# Reading a minibinder interface on RuvA, one edit at a time

The target is RuvA from Microbacteriaceae, a subunit of the complex that drives branch migration of Holliday junctions in bacterial DNA. The site is mostly strands and loops, where greasy side chains lie among charged ones and stretches of exposed backbone.

Target sequence: MISSLRGTVLSSSGSTVVLEVGGIGYSVAVTPQHALLLAPGHEASLRTKLIVREDDLALFGFEDEEGLQVFELLIGVTGVGPKSALGVLGHLTPGQIAQAIADEDDAAFRKVSGIGPKTAKLITVSLAGKLRVAPPPPRVRPCRPPRSATACATP

The binder is a 67-residue minibinder that meets this site with two helices and the loop between them.

Starting design: SPELLIRYMRRQAEQARRNNGPPEALEHLAQMLLDHLEEQGEPEETRREAARRFQEIIRQFEREMAQ

Here is the predicted structure of the unmutated complex.
């Protein structure tokens, strides 16, 4: 089931967007980079997750399914709450998060407020193998494998 | 919990009243909250009770907007 909101941006500042849907302004927590891309008066579509805790209810919003899926995986890690998970996505793209986990680079997560050394390690251990790592583009490959018999042999 | 969602629904209904929003917006919100309860695996009886409470809030909103 895809959870999403589509409406008009009423305001966007810091890490909060107010999206008007049918005359109701929904306050949605987003990354600061995402908030900068949302202009008041324009239509936006957000992938959303409702987080209900004992004494708090909040909507979290993402540009796409990938960001939402990474957020959901992050909040499943002990010591990572919704605000910290949003903070991770504010510092690292989903691709960068997947790469950091694959590389066991827990230092990448320690930049985020609320994520200490123990929690950063738990992220890399708990999410190992659970995120797709986008294939890197070829960097310095003047010839391709299908042409290797000719191109790689002849400069 | 359903009670937290019911409080949230009431808060949004008050905002909609101040902004002269249409009752359809609250119907949409109610459906979002019910979908959340289903996604969380809440029992059908609990979801039906929440639905009844959401509809009571919408009916109260409609009465208040008609005054």
């Amino acid at each position: 089931m895809i959870s999403s909101l589509r409406g008009t941006v009423l305001s966007s500042s810091g890490s909060t967007v107010v999206l008007e849907v049918g005359g109701i302004g929904y306050s949605v927590a987003v990354t600061p980079q995402h908030a900068l891309l949302l202009a008041p008066g324009h239509e936006a579509s957000l992938r959303t997750k409702l987080i209900v805790r004992e004494d708090d209810l909040a909507l979290f919003g993402f540009e796409d399914e990938e960001g939402l899926q990474v957020f959901e995986l992050l909040i499943g890690v002990t010591g990572v709450g919704p605000k910290s998970a949003l903070g991770v996505l504010g510092h690292l793209t989903p691709g960068q998060i997947a790469q950091a986990i694959a590389d066991e680079d827990d230092a990448a997560f320690r930049k985020v407020s609320g994520i200490g050394p123990k929690t950063a390690k738990l992220i890399t251990v708990s999410l190992a193998g659970k995120l797709r790592v986008a294939p890197p583009p070829p960097r310095v490959r003047p010839c391709r494998p299908p042409r290797s018999a000719t191109a790689c042999a002849t400069p | 919990s359903p009670e937290l969602l019911i409080r949230y629904m009431r808060r949004q209904a008050e905002q909609a009243r101040r902004n002269n929003g249409p009752p359809e917006a609250l119907e949409h919100l109610a459906q979002m909250l019910l979908d959340h309860l289903e996604e969380q695996g809440e029992p059908e009886e609990t979801r039906r009770e929440a639905a009844r409470r959401f509809q009571e809030i919408i009916r109260q909103f409609e009465r208040e907007m008609a005054q």

At the start, the first helix sets L4, L5 and Y8 against the target's V52, D55, D56 and L57. Binder P22, A25 and L26 cover target G22 and I24. Further along the second helix, L29 meets target Y26, M32 meets target L5, H36 rests on target L50 and V52, and E39 forms a salt bridge with target K49.

All the structures and binding effects here come from computation, not measurement. Each trial makes one edit to the best design so far and is compared with it.

## Trial 1: Y to D at position 8

Changing Y to D at position 8 sharply reduces predicted binding. In the starting design, Y8 on the first helix lies against target L57. With aspartate there, the binder has no reliable modelled placement, so its new contacts can't be read. A short, charged side chain is probably a poor substitute for a ring that covers a leucine.

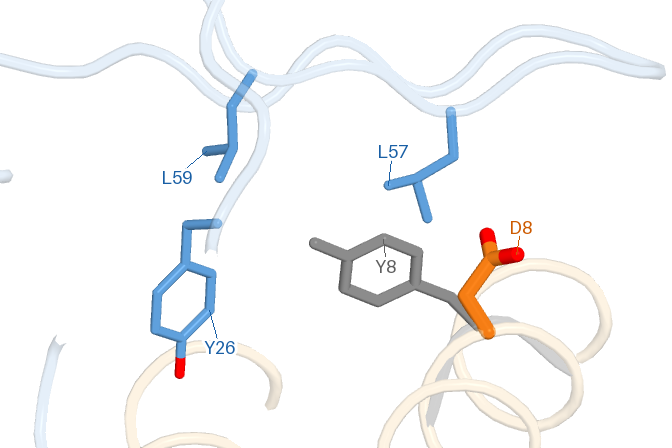
Y to D at position 8, with the variant laid onto the earlier design's pose near target Y26, L57 and L59; in close-ups the old side chain is gray, the new one orange and the target's residues blue. Throughout, dashed lines are the polar contacts of just the one model drawn; only those that persist from model to model count as bonds in the text.

## Trial 2: Y to V at position 8

With Y to V at position 8, predicted binding is again greatly reduced, and the binder's placement is uncertain. Valine is hydrophobic and uncharged, so charge alone cannot account for both results. The contact with target L57 may need the reach and broad face of tyrosine, though valine's weaker liking for helices could also contribute.

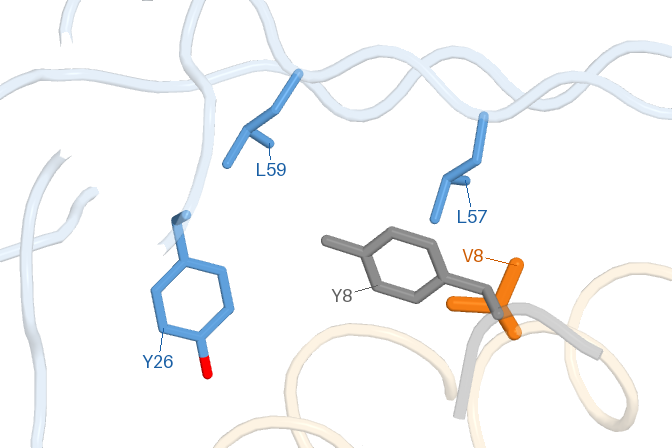
Y to V at position 8, beside target Y26, L57 and L59.

## Trial 3: L to F at position 4

Predicted binding improves with L to F at position 4. Near the start of the first helix, leucine touches only target D55 and D56. Phenylalanine keeps those neighbours and extends to V52 and L57, which are more natural partners for a hydrophobic side chain.

The interface shifts elsewhere too. Binder H28 and Q31 now meet target I2, and D35 hydrogen-bonds to its backbone, while binder L5 leaves target L57 and M32 leaves target L5. The gain may come from the ring, the rearrangement or both. F4 is carried forward.

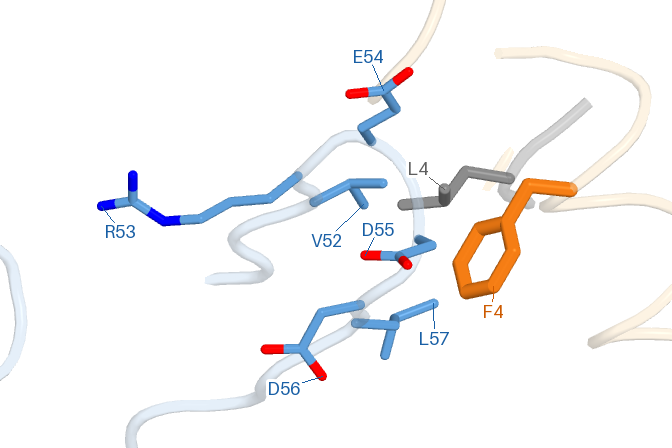
L to F at position 4, beside the target stretch from V52 to L57.

## Trial 4: F to W at position 4

Going from F to W at position 4 reduces predicted binding by a large margin. Tryptophan gains a hydrogen bond to the backbone of target D56, but it lies along the acidic E54, D55 and D56 and gives up V52 and L57. The contacts of binder H28, Q31 and D35 with target I2 also disappear. The double ring seems too bulky to sit where phenylalanine does, so F4 stays.

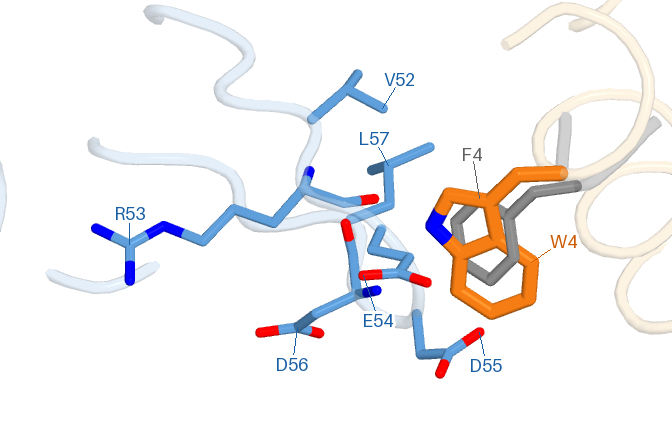
F to W at position 4, with target V52 through L57.

## Trial 5: Y to E at position 8

The edit Y to E at position 8 leaves predicted binding much reduced, with no dependable model of the complex. Glutamate is longer than aspartate and comfortable in a helix, yet it fares no better. All three replacements remove the ring that lies on target L57, which is the simplest explanation for their shared outcome.

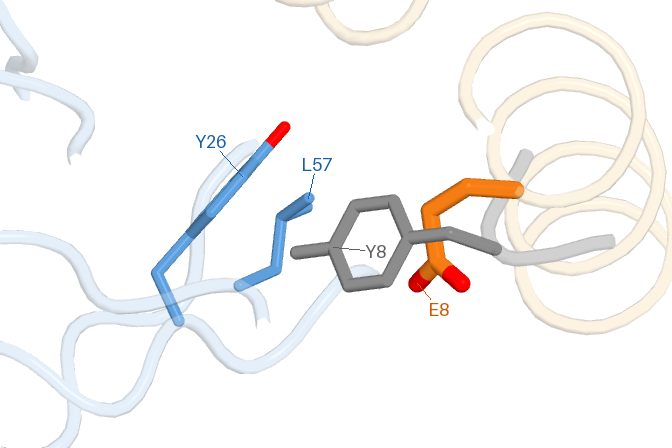
Y to E at position 8, near target Y26 and L57.

## Trial 6: D to G at position 35

After D to G at position 35, predicted binding is essentially unchanged. On the second helix, D35 rests against target M1 and hydrogen-bonds to the backbone of I2. Glycine loses the bond and only grazes M1. That bond evidently adds little, perhaps because water can satisfy the same groups at the end of the target chain. The best design so far keeps D35.

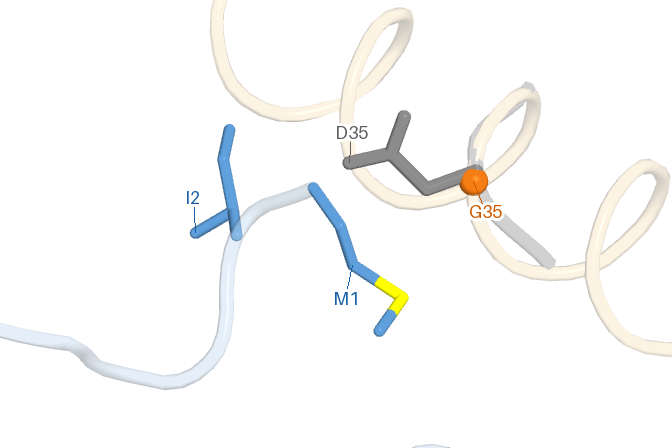
D to G at position 35, next to target M1 and I2.

## Trial 7: D to R at position 35

Predicted binding is reduced by D to R at position 35. Arginine still touches target M1 but makes no bond to I2, and binder H28 and Q31 lose hold of I2 as well. Since glycine drops the same hydrogen bond harmlessly, the cost more likely comes from what arginine adds: bulk and positive charge beside the target's amino terminus.

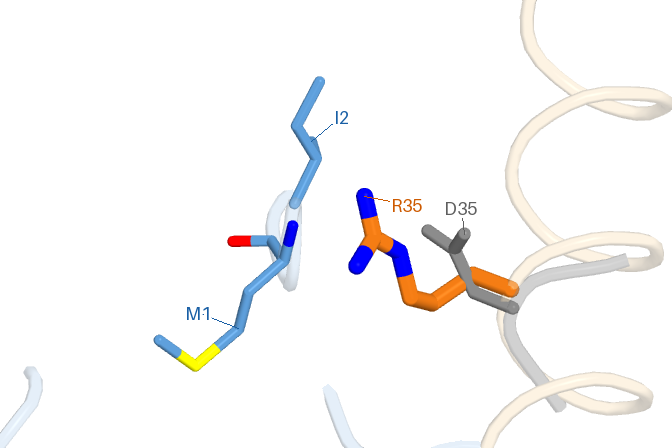
D to R at position 35, next to target M1 and I2.

## Trial 8: Q to K at position 12

Changing Q to K at position 12 greatly improves predicted binding. Glutamine, on the first helix, already leans on target I24. Lysine keeps that contact and adds a hydrogen bond to the backbone of G25. Its shape plausibly suits both jobs, with a hydrocarbon stem to lie along the isoleucine and an amino tip to donate to a backbone carbonyl. The best design so far now carries F4 and K12.

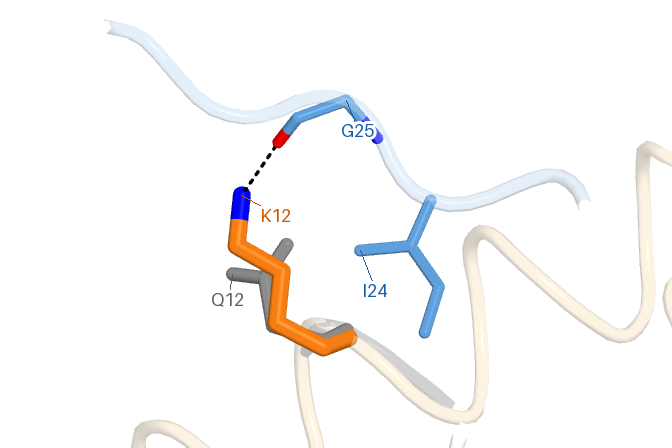
Q to K at position 12, beside target I24 and G25.

## Trial 9: F to V at position 4

With F to V at position 4, predicted binding holds about level. Valine touches target V52 and D56 but gives up phenylalanine's contacts with D55 and L57. The full spread of the ring is therefore dispensable, at least with K12 present. Valine and phenylalanine both reach V52, which the original leucine and the tryptophan miss. F4 is retained.

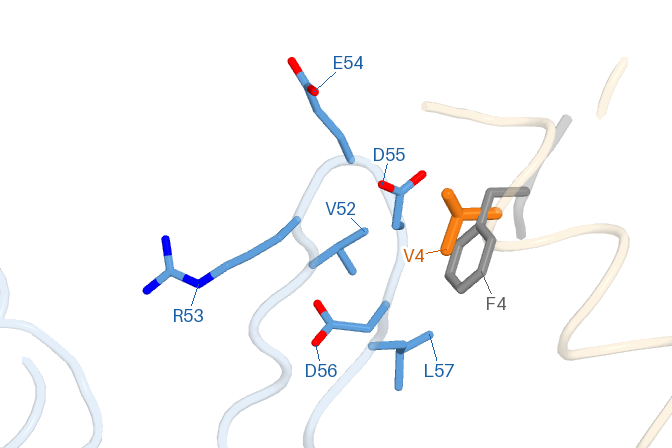
F to V at position 4, with target V52 through L57.

## Trial 10: K to Y at position 12

A large reduction in predicted binding follows K to Y at position 12. Tyrosine still lies on target I24, and binder Q15 joins it there, but the bond to the G25 backbone is gone. Binder F4 also slips off target V52 and D56, and L26 off I24. Glutamine, lysine and tyrosine all touch I24, so the backbone bond is probably what sets lysine apart, while the rigid ring may also unsettle the helix's seating.

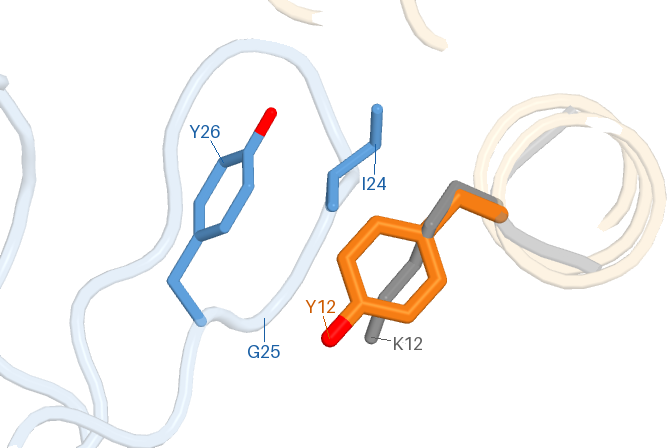
K to Y at position 12, beside target I24, G25 and Y26.

## Trial 11: L to N at position 33

The edit L to N at position 33 reduces predicted binding steeply. L33, on the second helix, only brushes target L50 and L57. Asparagine keeps a faint contact with L50, and binder L5 loses target V52. Such small changes don't explain so large a drop. One possibility is that L33 helps hold the binder's helices together, a job that a short polar residue would do poorly.

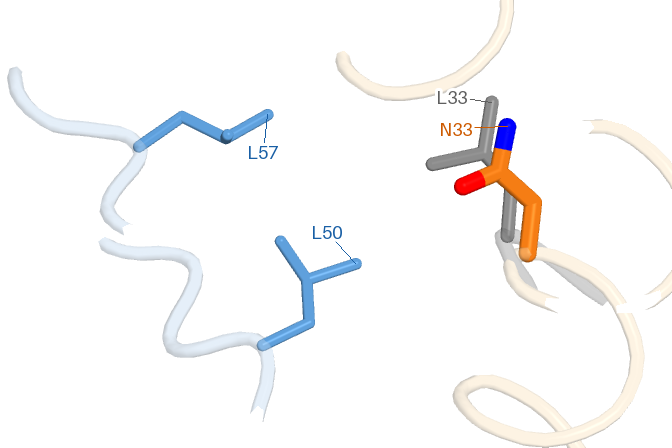
L to N at position 33, near target L50 and L57.

## Trial 12: H to M at position 28

Predicted binding shows no real change with H to M at position 28. Histidine, on the second helix, touches target I2, whereas methionine settles on target L5. Trading one hydrophobic partner for another appears to come out even, and H28 stays.

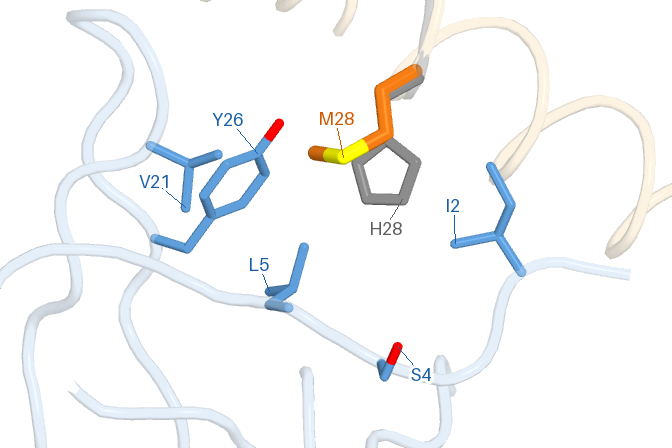
H to M at position 28, among target I2, S4, L5, V21 and Y26.

## Trial 13: L to N at position 29

Changing L to N at position 29 leaves predicted binding far lower. Leucine, on the second helix, sits against target Y26, and asparagine replaces that packing with a hydrogen bond to the same residue. The trade is probably poor because an amide must shed water to enter the interface, and it covers an aromatic ring less well than leucine does.

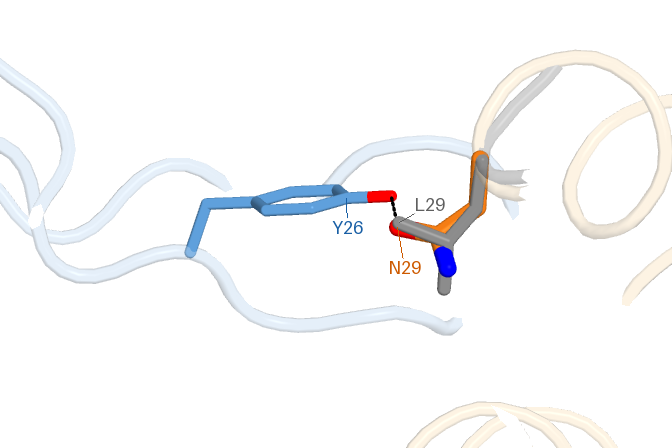
L to N at position 29, facing target Y26.

## Trial 14: L to E at position 26

With L to E at position 26, predicted binding is heavily reduced. Leucine, early in the second helix, presses on target I24, while glutamate hardly reaches it. At the other end of the interface, binder F4 loses target V52. An isoleucine offers a carboxylate nothing to pair with, and losing the hydrophobic contact may loosen the whole pose.

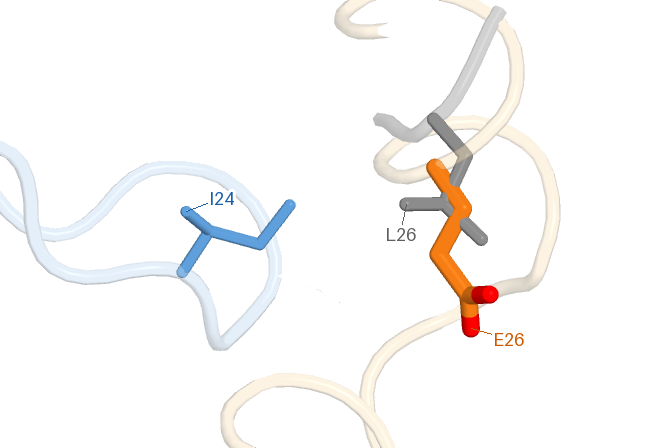
L to E at position 26, facing target I24.

## Trial 15: A to Y at position 25

Predicted binding drops sharply after A to Y at position 25. Alanine, near the start of the second helix, fits against target G22. Tyrosine touches both G22 and V21, but binder A16 on the first helix comes away from target I24. A glycine loop lets a helix approach closely, and a large ring likely props the two apart.

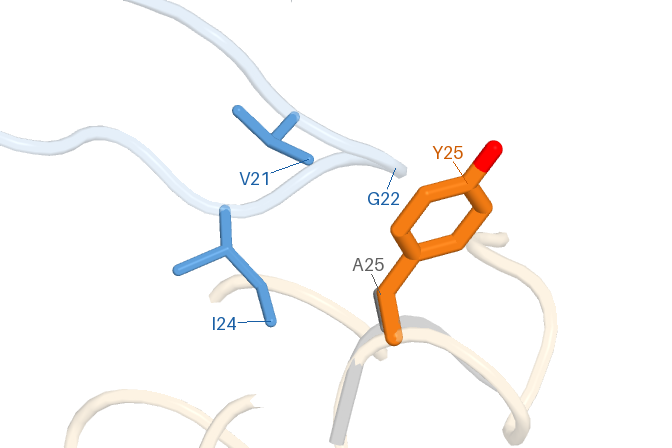
A to Y at position 25, beside target V21, G22 and I24.

## Trial 16: Q to E at position 31

The edit Q to E at position 31 leaves predicted binding about where it was. Both side chains rest on target I2 from the second helix. They are nearly the same shape, and the new charge can presumably stay in water. Q31 is kept.

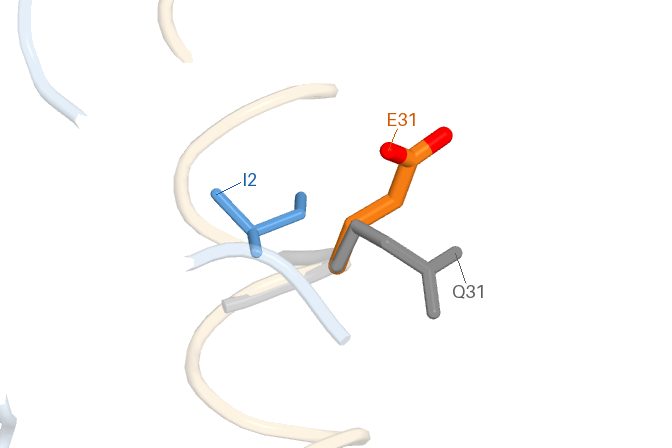
Q to E at position 31, next to target I2.

## Trial 17: F to R at position 4

Predicted binding is roughly unchanged by F to R at position 4. Arginine gives up target D55, D56 and L57 but keeps V52, and it lies along R53 and E54, hydrogen-bonding to the backbone of both. Those bonds may offset the lost packing. As with valine, a tolerated replacement is one that still reaches V52. F4 remains.

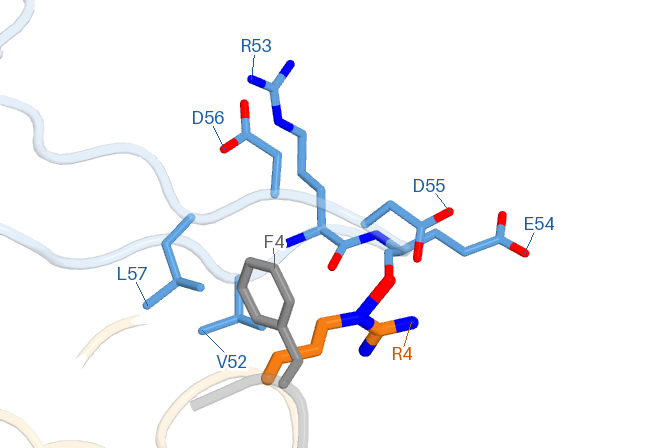
F to R at position 4, with target V52 through L57.

## Trial 18: R to S at position 7

Changing R to S at position 7 makes no appreciable difference to predicted binding. Neither residue makes lasting contact with the target from this spot on the first helix. Although target D55 is nearby, arginine forms no steady salt bridge, so there seems little to lose. R7 stays.

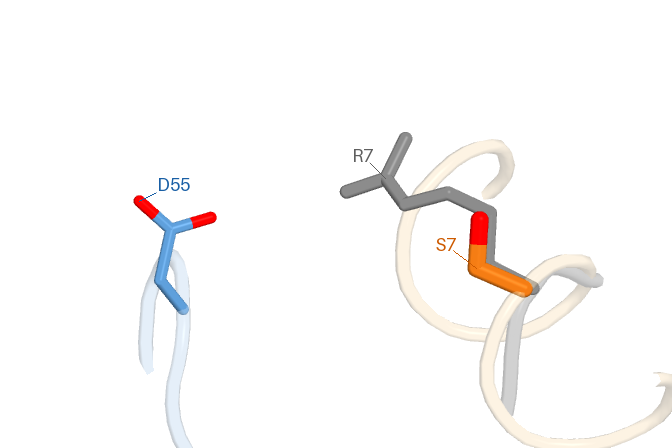
R to S at position 7, near target D55.

## The final design

The best design overall is the one from trial 8, which carries L to F at position 4 and Q to K at position 12. Its predicted binding is greatly improved over the start, and its interface is modelled with confidence.

Final design: SPEFLIRYMRRKAEQARRNNGPPEALEHLAQMLLDHLEEQGEPEETRREAARRFQEIIRQFEREMAQ

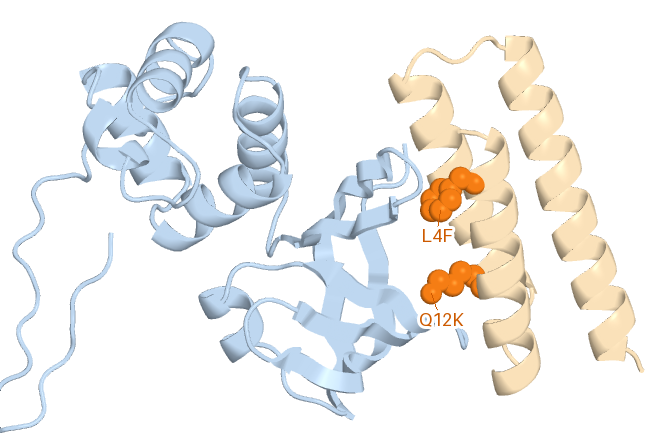
The whole final complex, with the target pale blue, the binder pale orange and the side chains that differ from the start as orange spheres.

## What this target wants from a binder

The predictions favor a binder that grips the target loop from G22 to G25. Lysine at position 12 lies on target I24 and bonds to the G25 backbone, leucine at 26 also covers I24, and a small residue at 25 fits against G22. Binder Q15 and N19 add backbone bonds to this loop, though neither is tested by an edit.

Beside the loop, they favor tyrosine at 8 over target L57, leucine at 29 against target Y26, and leucine at 33, possibly to support the binder's own fold. Position 4 does best with a side chain that reaches target V52: phenylalanine, or about equally valine or arginine. Positions 7, 28 and 31 tolerate the replacements tried, and 35 tolerates glycine.

The predictions argue against shrinking or charging position 8, putting polar residues at 26, 29 or 33, and adding tryptophan at 4, tyrosine at 12 or 25, or arginine at 35. They favor a new hydrogen bond when it comes on top of hydrophobic packing, as at position 12, and disfavor one that displaces that packing, as at position 29.